Side-chain changes in an antibody Fv directed at a thioesterase domain-containing protein

The target is a thioesterase domain-containing protein from Betaproteobacteria, with the sequence: MKHLQAELAQPKQDFFGTHIPLMQHLGLQTVSSTEQEVITFLPWQACNANSRADVHGGTLMAILDFTLSAAARAQRPGSGMATIDMNSQFLLPARGDVWFKAQCLYLEGDTAYCEGGGYDEKERLLVKAAATFRVVRGS

The starting binder is an antibody Fv, with heavy and light variable domains: VH: QVQLVQSGAEVKKPGASVKVSCKAFGYNFTIFAIHWVRQAPGQGLEWVGWISHNGRYTNYAQKFQGRVTMTRDTSISTAYMELSRLRSDDTAVYYCARRRPFDPFLDIWGQGTMVTVSS VL: DIQMTQSPSSVSASVGDRVTIACRASESIDNYLNWYQQRPGKAPQLLIYAASKLQSGVPSRFSGSGSGTDFTLTINSLQPEDFATYYCQQSYGLPYTFGGGTKLEIK

Backbone model:
């Protein structure tokens, strides 16, 4: 158990202004966040792979949930986002490093709608997602 | 400061090779591809090729196929371009530049390396 | 390869003038068109990406427009530091290709 506690003692990593333990555990890196788009990067790691050594679909979904919610949060800085729903379509195997891009397409009242995807180094679309989020009180 | 710092000017004879280095500072080198662009004296910009973020893929302009090799060493955040069998018309300033993901443009450029090929 | 034709090759203008530079692609490149500024003896610097989006730190007097094959860079209220050479560049496909450049000189 001490090796698990040592891993948990790693310096906290910031993800666009917030510490997100799951994103740090998965090895996500932030690239940029603007009101127009959010970009994140996931280096390939064996711990995130499925039995074919492709990035696990669950890992891709976790990164997309964060990346899409970050796009909504860029529209309402200081707010949190609670996922209402998310759907994904897995189009090509994720056999290496993956870049993610998301945009908030609609934000009215406390409801945000975002779309995004994960891409390989040749910019082929590997996975796409759409999600709705509830804007929650942050301040 | 995000920047790319290139090796110094080189003078070479026809038939020789040159290896230009490009060291990255202030960003995660492993996320971004590196492109190489050259400019002959008094001329426009010409794309030479690129190397992917992890070095797995390269693509070279057809006129450089078989003469150019691009590599990178992530442990020292450095990219390299080696051009062999130099000719006088290879005399140019060689730039490295970082490619931003998704919107394929070259957002950060090195200062350039003058390569002069003369007999 | 996609050919980029840039016009004019040079223009003389005064501080405060409005200058327009045209760039045409030999086939549709959607909005994958970038503009660079190169001052004498310096490396190029990105001004505009995706045809119309301003790079961070670029003054708002610069603007880009167009899609498909025809693109325009506009500089409103020219400043002394804007006298440079400007290049368009397509990033729709490899190899990346550049226009021939437009040298902007003080009148």
């Amino acid at each position: 158990m001490k090796h698990l506690q040592a891993e948990l003692a790693q310096p906290k990593q910031d993800f666009f202004g917030t510490h997100i333990p799951l994103m740090q555990h998965l090895g996500l890196q932030t690239v940029s966040s603007t009101e127009q788009e959010v970009i994140t990067f996931l280096p390939w790691q064996a711990c995130n792979a499925n039995s074919r050594a492709d990035v696990h679909g669950g890992t891709l979904m976790a990164i997309l949930d964060f990346t899409l919610s970050a796009a909504a949060r860029a529209q309402r800085p200081g707010s949190g986002m609670a996922t209402i729903d998310m759907n994904s379509q897995f189009l090509l195997p994720a056999r290496g490093d993956v870049w993610f891009k998301a945009q908030c397409l609609y934000l009215e009242g406390d409801t945000a709608y975002c779309e995004g995807g994960g891409y390989d180094e040749k910019e082929r679309l590997l996975v796409k997602a759409a999600a709705t989020f509830r804007v929650v009180r942050g301040s | 400061q995000v920047q790319l710092v290139q090796s110094g000017a080189e003078v070479k004879k026809p038939g020789a090779s040159v290896k230009v280095s490009c060291k990255a500072f202030g960003y995660n080198f492993t996320i971004f591809a590196i492109h190489w662009v050259r400019q002959a004296p008094g001329q426009g910009l010409e794309w030479v090729g690129w190397i992917s973020h992890n070095g797995r893929y390269t693509n070279y302009a057809q006129k450089f196929q078989g003469r150019v090799t691009m590599t990178r060493d992530t442990s020292i955040s450095t990219a390299y371009m080696e051009l062999s069998r130099l000719r006088s018309d290879d005399t140019a300033v060689y730039y490295c530049a970082r490619r931003r993901p998704f919107d394929p443009f070259l957002d950060i450029w090195g200062q350039g390396t003058m390569v002069t090929v003369s007999s | 390869d996609i050919q980029m034709t840039q016009s004019p090759s040079s223009v003389s203008a005064s501080v405060g003038d409005r200058v327009t530079i045209a760039c045409r692609a030999s086939e549709s490149i959607d909005n994958y068109l970038n503009w660079y500024q190169q001052r004498p003896g310096k490396a190029p610097q990105l001004l505009i990406y995706a045809a119309s989006k301003l790079q961070s730190g670029v003054p708002s007097r610069f603007s880009g427009s167009g899609s498909g094959t025809d693109f325009t860079l506009t500089i409103n209220s020219l400043q002394p530091e804007d006298f440079a050479t400007y290049y368009c560049q397509q990033s729709y496909g490899l190899p990346y290709t550049f226009g021939g450049g437009t040298k902007l000189e003080i009148k």

The site spans several target strands and adjoining loops. Val31, Ile39, Phe41, Trp99 and Tyr119 provide nonpolar surface, while Glu37, Asp97, Lys101, Glu121, Lys122 and Glu123 make the site charged and, on balance, acidic. Binder residues are marked heavy or light and are numbered sequentially along each chain, not by an antibody convention. All structures and binding outcomes are computational estimates, and none has been measured.

(1) Heavy R99D reverses the charge of a CDR-H3 arginine that forms a salt bridge with target Glu123. Predicted binding is down against the starting design. The aspartate cannot be placed reliably, but a likely explanation is that attraction to the glutamate gives way to repulsion.

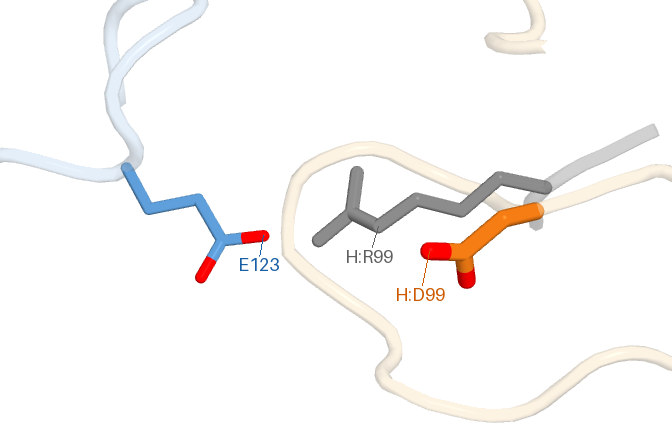
Heavy R99D beside target Glu123, with the old side chain in gray, the new one in orange and the target in blue. In every panel, a dashed line is a polar contact in that particular model; the text follows the consensus of the predictions, so the two can differ.

(2) Heavy H53K replaces a CDR-H2 histidine that rests against target Phe41, Trp99 and Glu121 and hydrogen-bonds to Asp97. Carrying this change, the binder is predicted to attach far less firmly. The position of the lysine is uncertain. A flexible chain probably cannot reproduce the fit of a flat ring against aromatic neighbours.

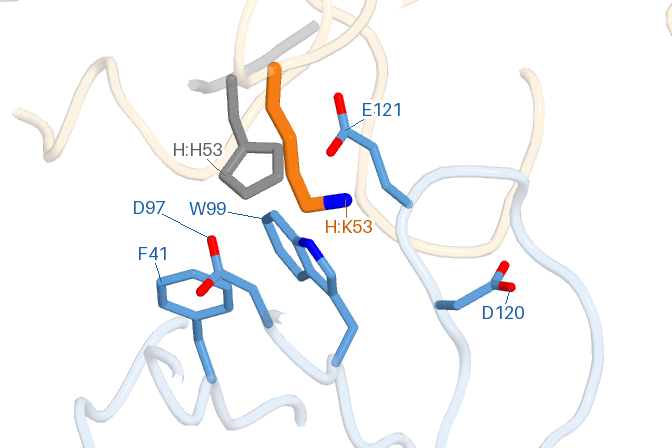
Heavy H53K with target Phe41, Asp97, Trp99 and Glu121.

(3) Heavy H53R puts arginine in place of the same histidine, beside target Phe41, Asp97 and Trp99. Here the change lowers predicted binding sharply. No dependable arrangement emerges, but the two basic substitutions together suggest that positive charge near the target's acids cannot make up for the histidine's compact shape.

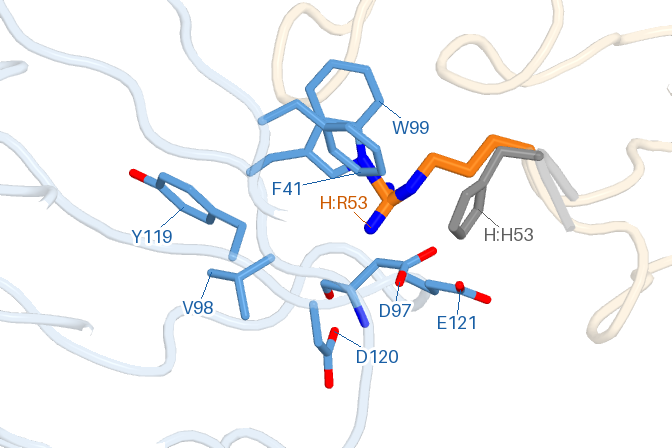
Heavy H53R with target Phe41, Asp97, Trp99, Tyr119 and Glu121.

(4) Heavy F32L alters a CDR-H1 phenylalanine that only grazes target Val31. If this change is made, the binder is expected to bind worse, so the starting design remains the best so far. The leucine's contacts are unresolved, and so marginal an original contact does not explain the loss. The ring may help support its own loop.

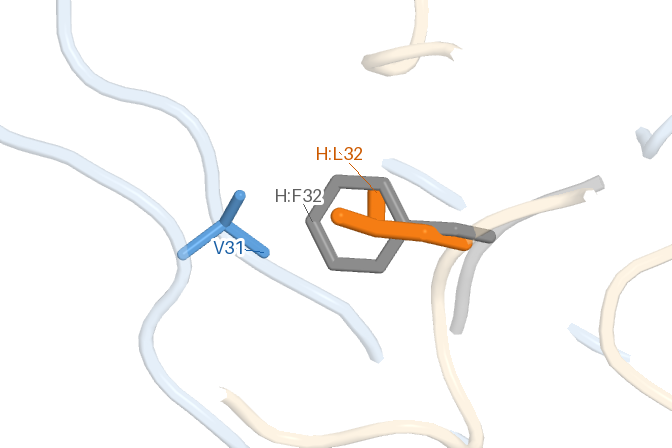
Heavy F32L beside target Val31.

(5) Heavy F102A trims a CDR-H3 residue that lies against target Ile39, Trp99, Phe100, Lys101 and Tyr119 and makes a backbone hydrogen bond to Glu123. Modelled binding is up, and this becomes the best design so far. Alanine retains contact with target Lys101 and Tyr119. Meanwhile, heavy Arg99 gains a hydrogen bond to the backbone of target Glu121 and packing against Glu123, and heavy Arg100 meets target Ile39. Removing the ring plausibly lets the rest of the loop seat more closely.

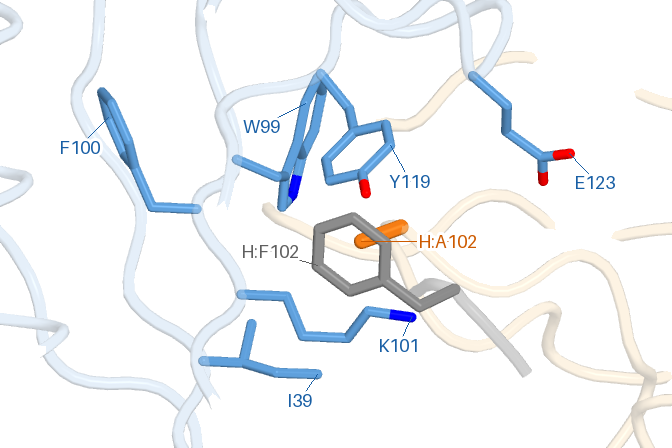
Heavy F102A with target Ile39, Trp99, Phe100, Lys101, Tyr119 and Glu123.

(6) Heavy F105R, added to F102A, replaces a CDR-H3 phenylalanine that has no consistent contact with the target. With this change the binder is predicted to attach more firmly, and the arginine is carried forward. It forms a salt bridge with target Glu37, an acid that in the starting design lies near the like-charged heavy Asp103. The new pairing apparently outweighs some costs: heavy Arg100 and Asp103 lose their packing against target Ile39 and Lys101, respectively, and light Lys53 comes near the positive charge of target Lys101.

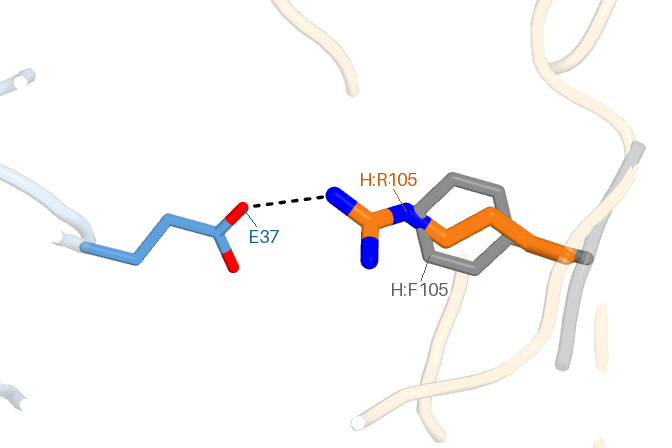
Heavy F105R beside target Glu37.

(7) Heavy P104N exchanges a CDR-H3 proline that leans on target Glu123 for asparagine. The change greatly lowers computed binding relative to the best design so far. The asparagine has no trustworthy placement. Because proline restricts the backbone, its removal may loosen the loop conformation that presents the neighbouring residues.

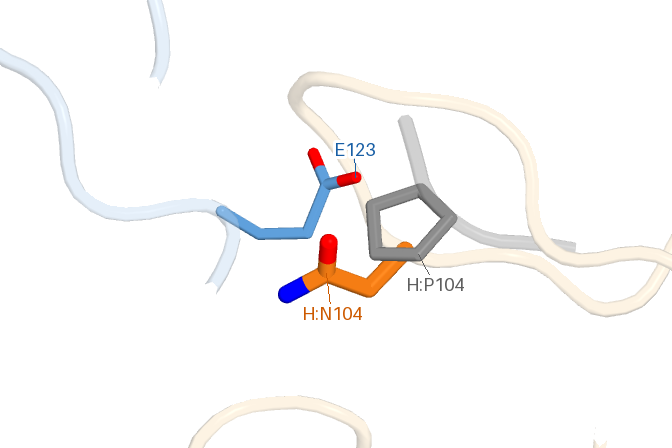
Heavy P104N beside target Glu123.

(8) Heavy P104Q substitutes the longer amide, glutamine, for that proline next to target Glu123. If it is made, the binder is expected to bind far worse, and proline stays. Glutamine still touches target Glu123, and heavy His53 gains contact with target Glu121, so the contacts do not account for the decline. Lost backbone rigidity would fit both substitutions.

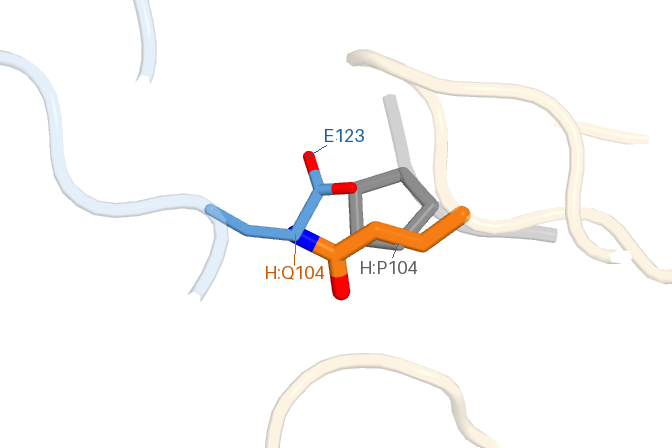
Heavy P104Q beside target Glu123.

(9) Heavy R100M removes a CDR-H3 arginine that at this stage hydrogen-bonds to target Ser32 and forms a salt bridge with Glu37. Predicted binding is up against the best design so far, and the change joins F102A and F105R. Methionine only brushes target Val31, Ser32, Ile39 and Glu123, but heavy Asp103 regains its packing against target Lys101, and light Leu54 adds a backbone hydrogen bond to target Gln36. With heavy Arg105 already pairing with target Glu37, a second arginine may be redundant, and a neutral side chain may cost less to withdraw from water.

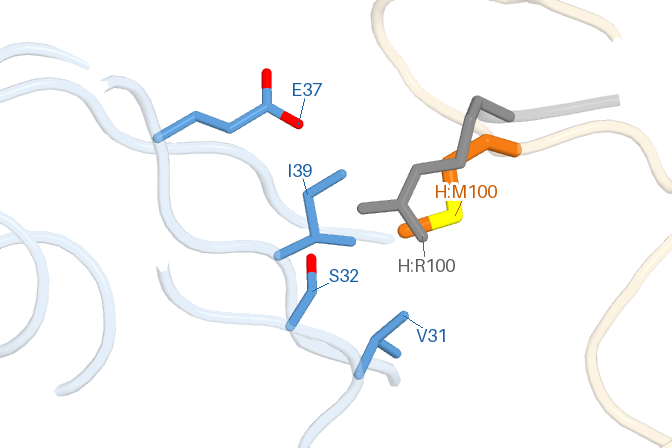
Heavy R100M with target Val31, Ser32, Glu37 and Ile39.

(10) Heavy A102L enlarges the alanine, which now touches target Lys101 and Tyr119 and has a backbone hydrogen bond to Glu123. Carrying leucine, the binder is predicted to attach much less firmly. Leucine keeps these interactions and adds packing against target Trp99 and Glu123. However, heavy Arg99 loses its salt bridge and packing with target Glu123, along with its hydrogen bond to the Glu121 backbone. The added bulk seems to buy local contact at the arginine's expense.

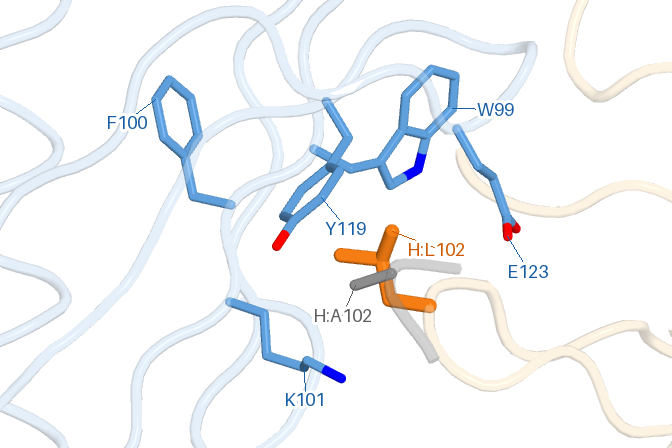
Heavy A102L with target Trp99, Phe100, Lys101, Tyr119 and Glu123.

(11) Heavy H53L introduces a nonpolar side chain where histidine lies against target Phe41, Asp97 and Trp99 and hydrogen-bonds to Asp97. Here the change lowers modelled binding by a wide margin. Leucine cannot be located with confidence, and its side chain can form no hydrogen bond. Taken with lysine and arginine, it suggests that the position needs ring shape and polarity together.

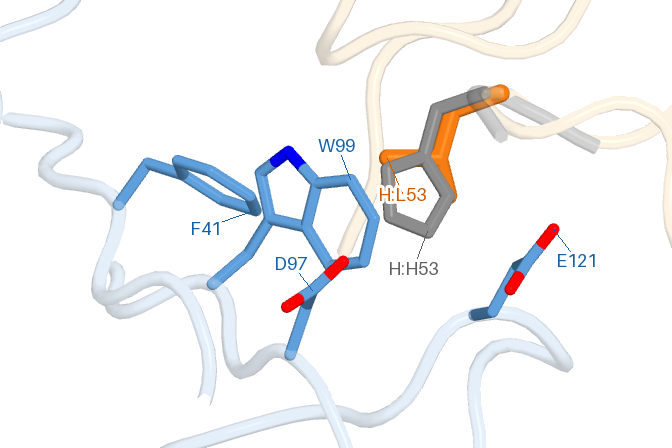
Heavy H53L with target Phe41, Asp97, Trp99 and Glu121.

(12) Heavy A102F restores the starting phenylalanine in place of the alanine next to target Lys101 and Tyr119. With the ring back, the binder is expected to bind far worse, so alanine is retained. Phenylalanine additionally reaches target Ile39, Trp99 and Phe100, but the backbone hydrogen bond to Glu123 disappears, and heavy Arg99 loses the same interactions as with A102L. This supports the inference that bulk here keeps the arginine from its partners.

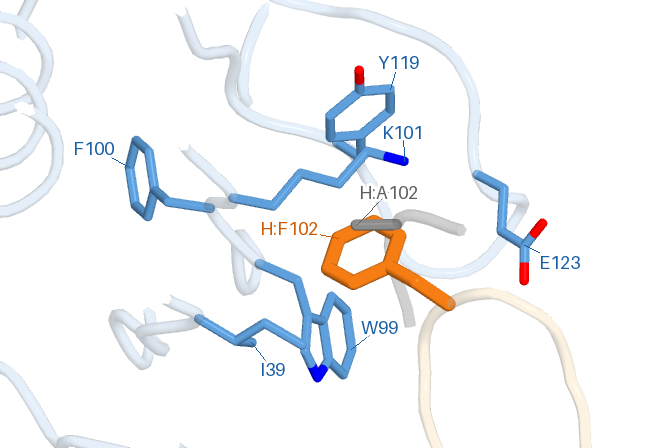
Heavy A102F with target Ile39, Trp99, Phe100, Lys101, Tyr119 and Glu123.

(13) Heavy P101N replaces the other CDR-H3 proline, which sits against target Trp99. Computed binding is down against the best design so far. Asparagine maintains that contact and also meets target Glu123, while heavy Arg99 ceases to pack against that glutamate. A rigid, nonpolar ring probably suits both the tryptophan surface and the loop's shape better than an amide does.

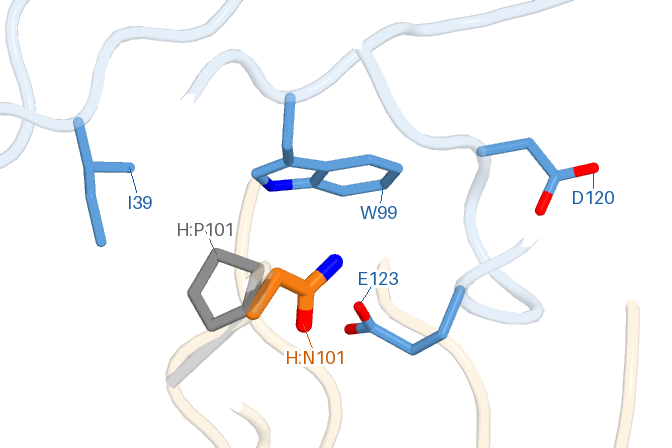
Heavy P101N with target Ile39, Trp99, Asp120 and Glu123.

(14) Heavy I31T changes a CDR-H1 isoleucine that contacts target Phe41 and makes a backbone hydrogen bond to Trp99. Carrying threonine, the binder is predicted to attach less firmly. Both interactions persist and a hydrogen bond to target Gln29 is added, so the contacts alone do not explain the result. The new bond may fail to repay the smaller nonpolar surface offered to target Phe41.

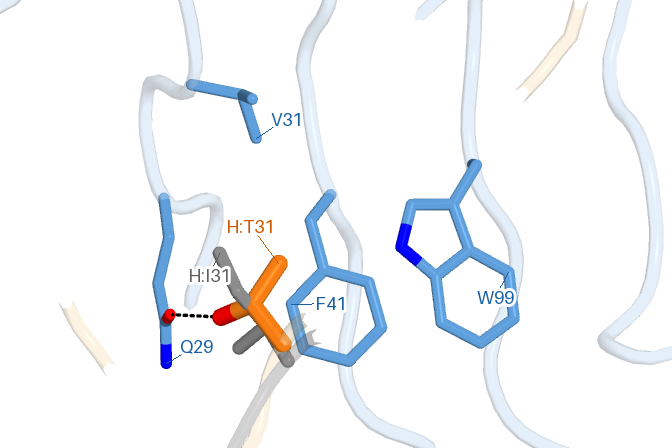
Heavy I31T with target Gln29, Val31, Phe41 and Trp99.

(15) Heavy R99L removes the arginine that lies along target Glu123, pairs with its charge and hydrogen-bonds to the backbone of Glu121. Here the change lowers predicted binding and is not kept. Leucine makes only glancing contact with target Glu123. Since a neutral replacement falls short as the acidic one does, the arginine's own polar interactions probably matter, beyond any avoidance of repulsion.

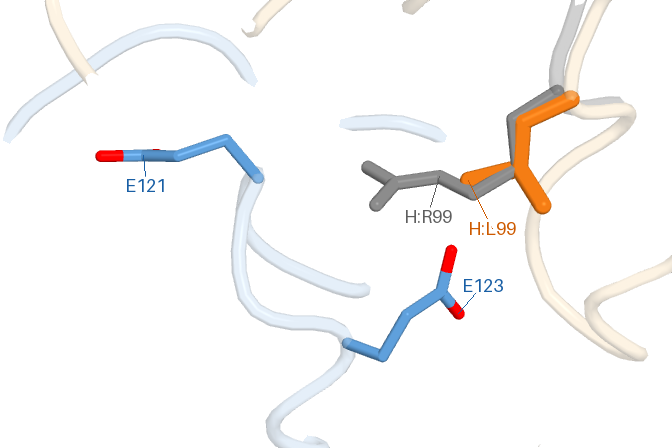
Heavy R99L with target Glu121 and Glu123.

The best design overall carries heavy R100M, F102A and F105R. Its interface is modelled with confidence, and it is predicted to bind far better than the starting design.

Its sequence is: VH: QVQLVQSGAEVKKPGASVKVSCKAFGYNFTIFAIHWVRQAPGQGLEWVGWISHNGRYTNYAQKFQGRVTMTRDTSISTAYMELSRLRSDDTAVYYCARRMPADPRLDIWGQGTMVTVSS VL: DIQMTQSPSSVSASVGDRVTIACRASESIDNYLNWYQQRPGKAPQLLIYAASKLQSGVPSRFSGSGSGTDFTLTINSLQPEDFATYYCQQSYGLPYTFGGGTKLEIK

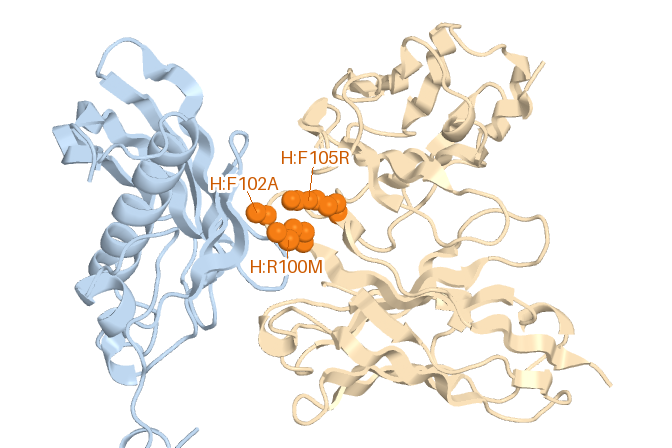
The whole final complex, with the target in pale blue, the binder in pale orange and the side chains that differ from the start as orange spheres.

Against this target, the predictions favor a CDR-H3 with arginines placed to meet particular acids: heavy Arg99 for target Glu123 and the Glu121 backbone, and heavy Arg105 for target Glu37. Between them, they favor neutral methionine at heavy 100, at least once Arg105 is present, a small alanine at heavy 102, and prolines at heavy 101 and 104. The patch formed by target Val31, Phe41 and Trp99 is best served, among the residues compared, by nonpolar heavy Ile31, aromatic heavy Phe32 and heavy His53, whose polar ring also bonds to target Asp97. Further contacts, untested by substitution, include heavy Asn28 with target Gln29, heavy Tyr57 with target Glu121 and Lys122, heavy Asp103 with target Lys101, and light Tyr49 and Lys53 with target Glu37.

The predictions disfavor bulk at heavy 102, amides in place of the CDR-H3 prolines, loss of the positive charge at heavy 99, basic or aliphatic replacements for heavy His53, and smaller side chains at heavy 31 and 32. More generally, they favor judging a side chain by its effect on its neighbours, since a residue that touches more of the target can still weaken the modelled interface as a whole.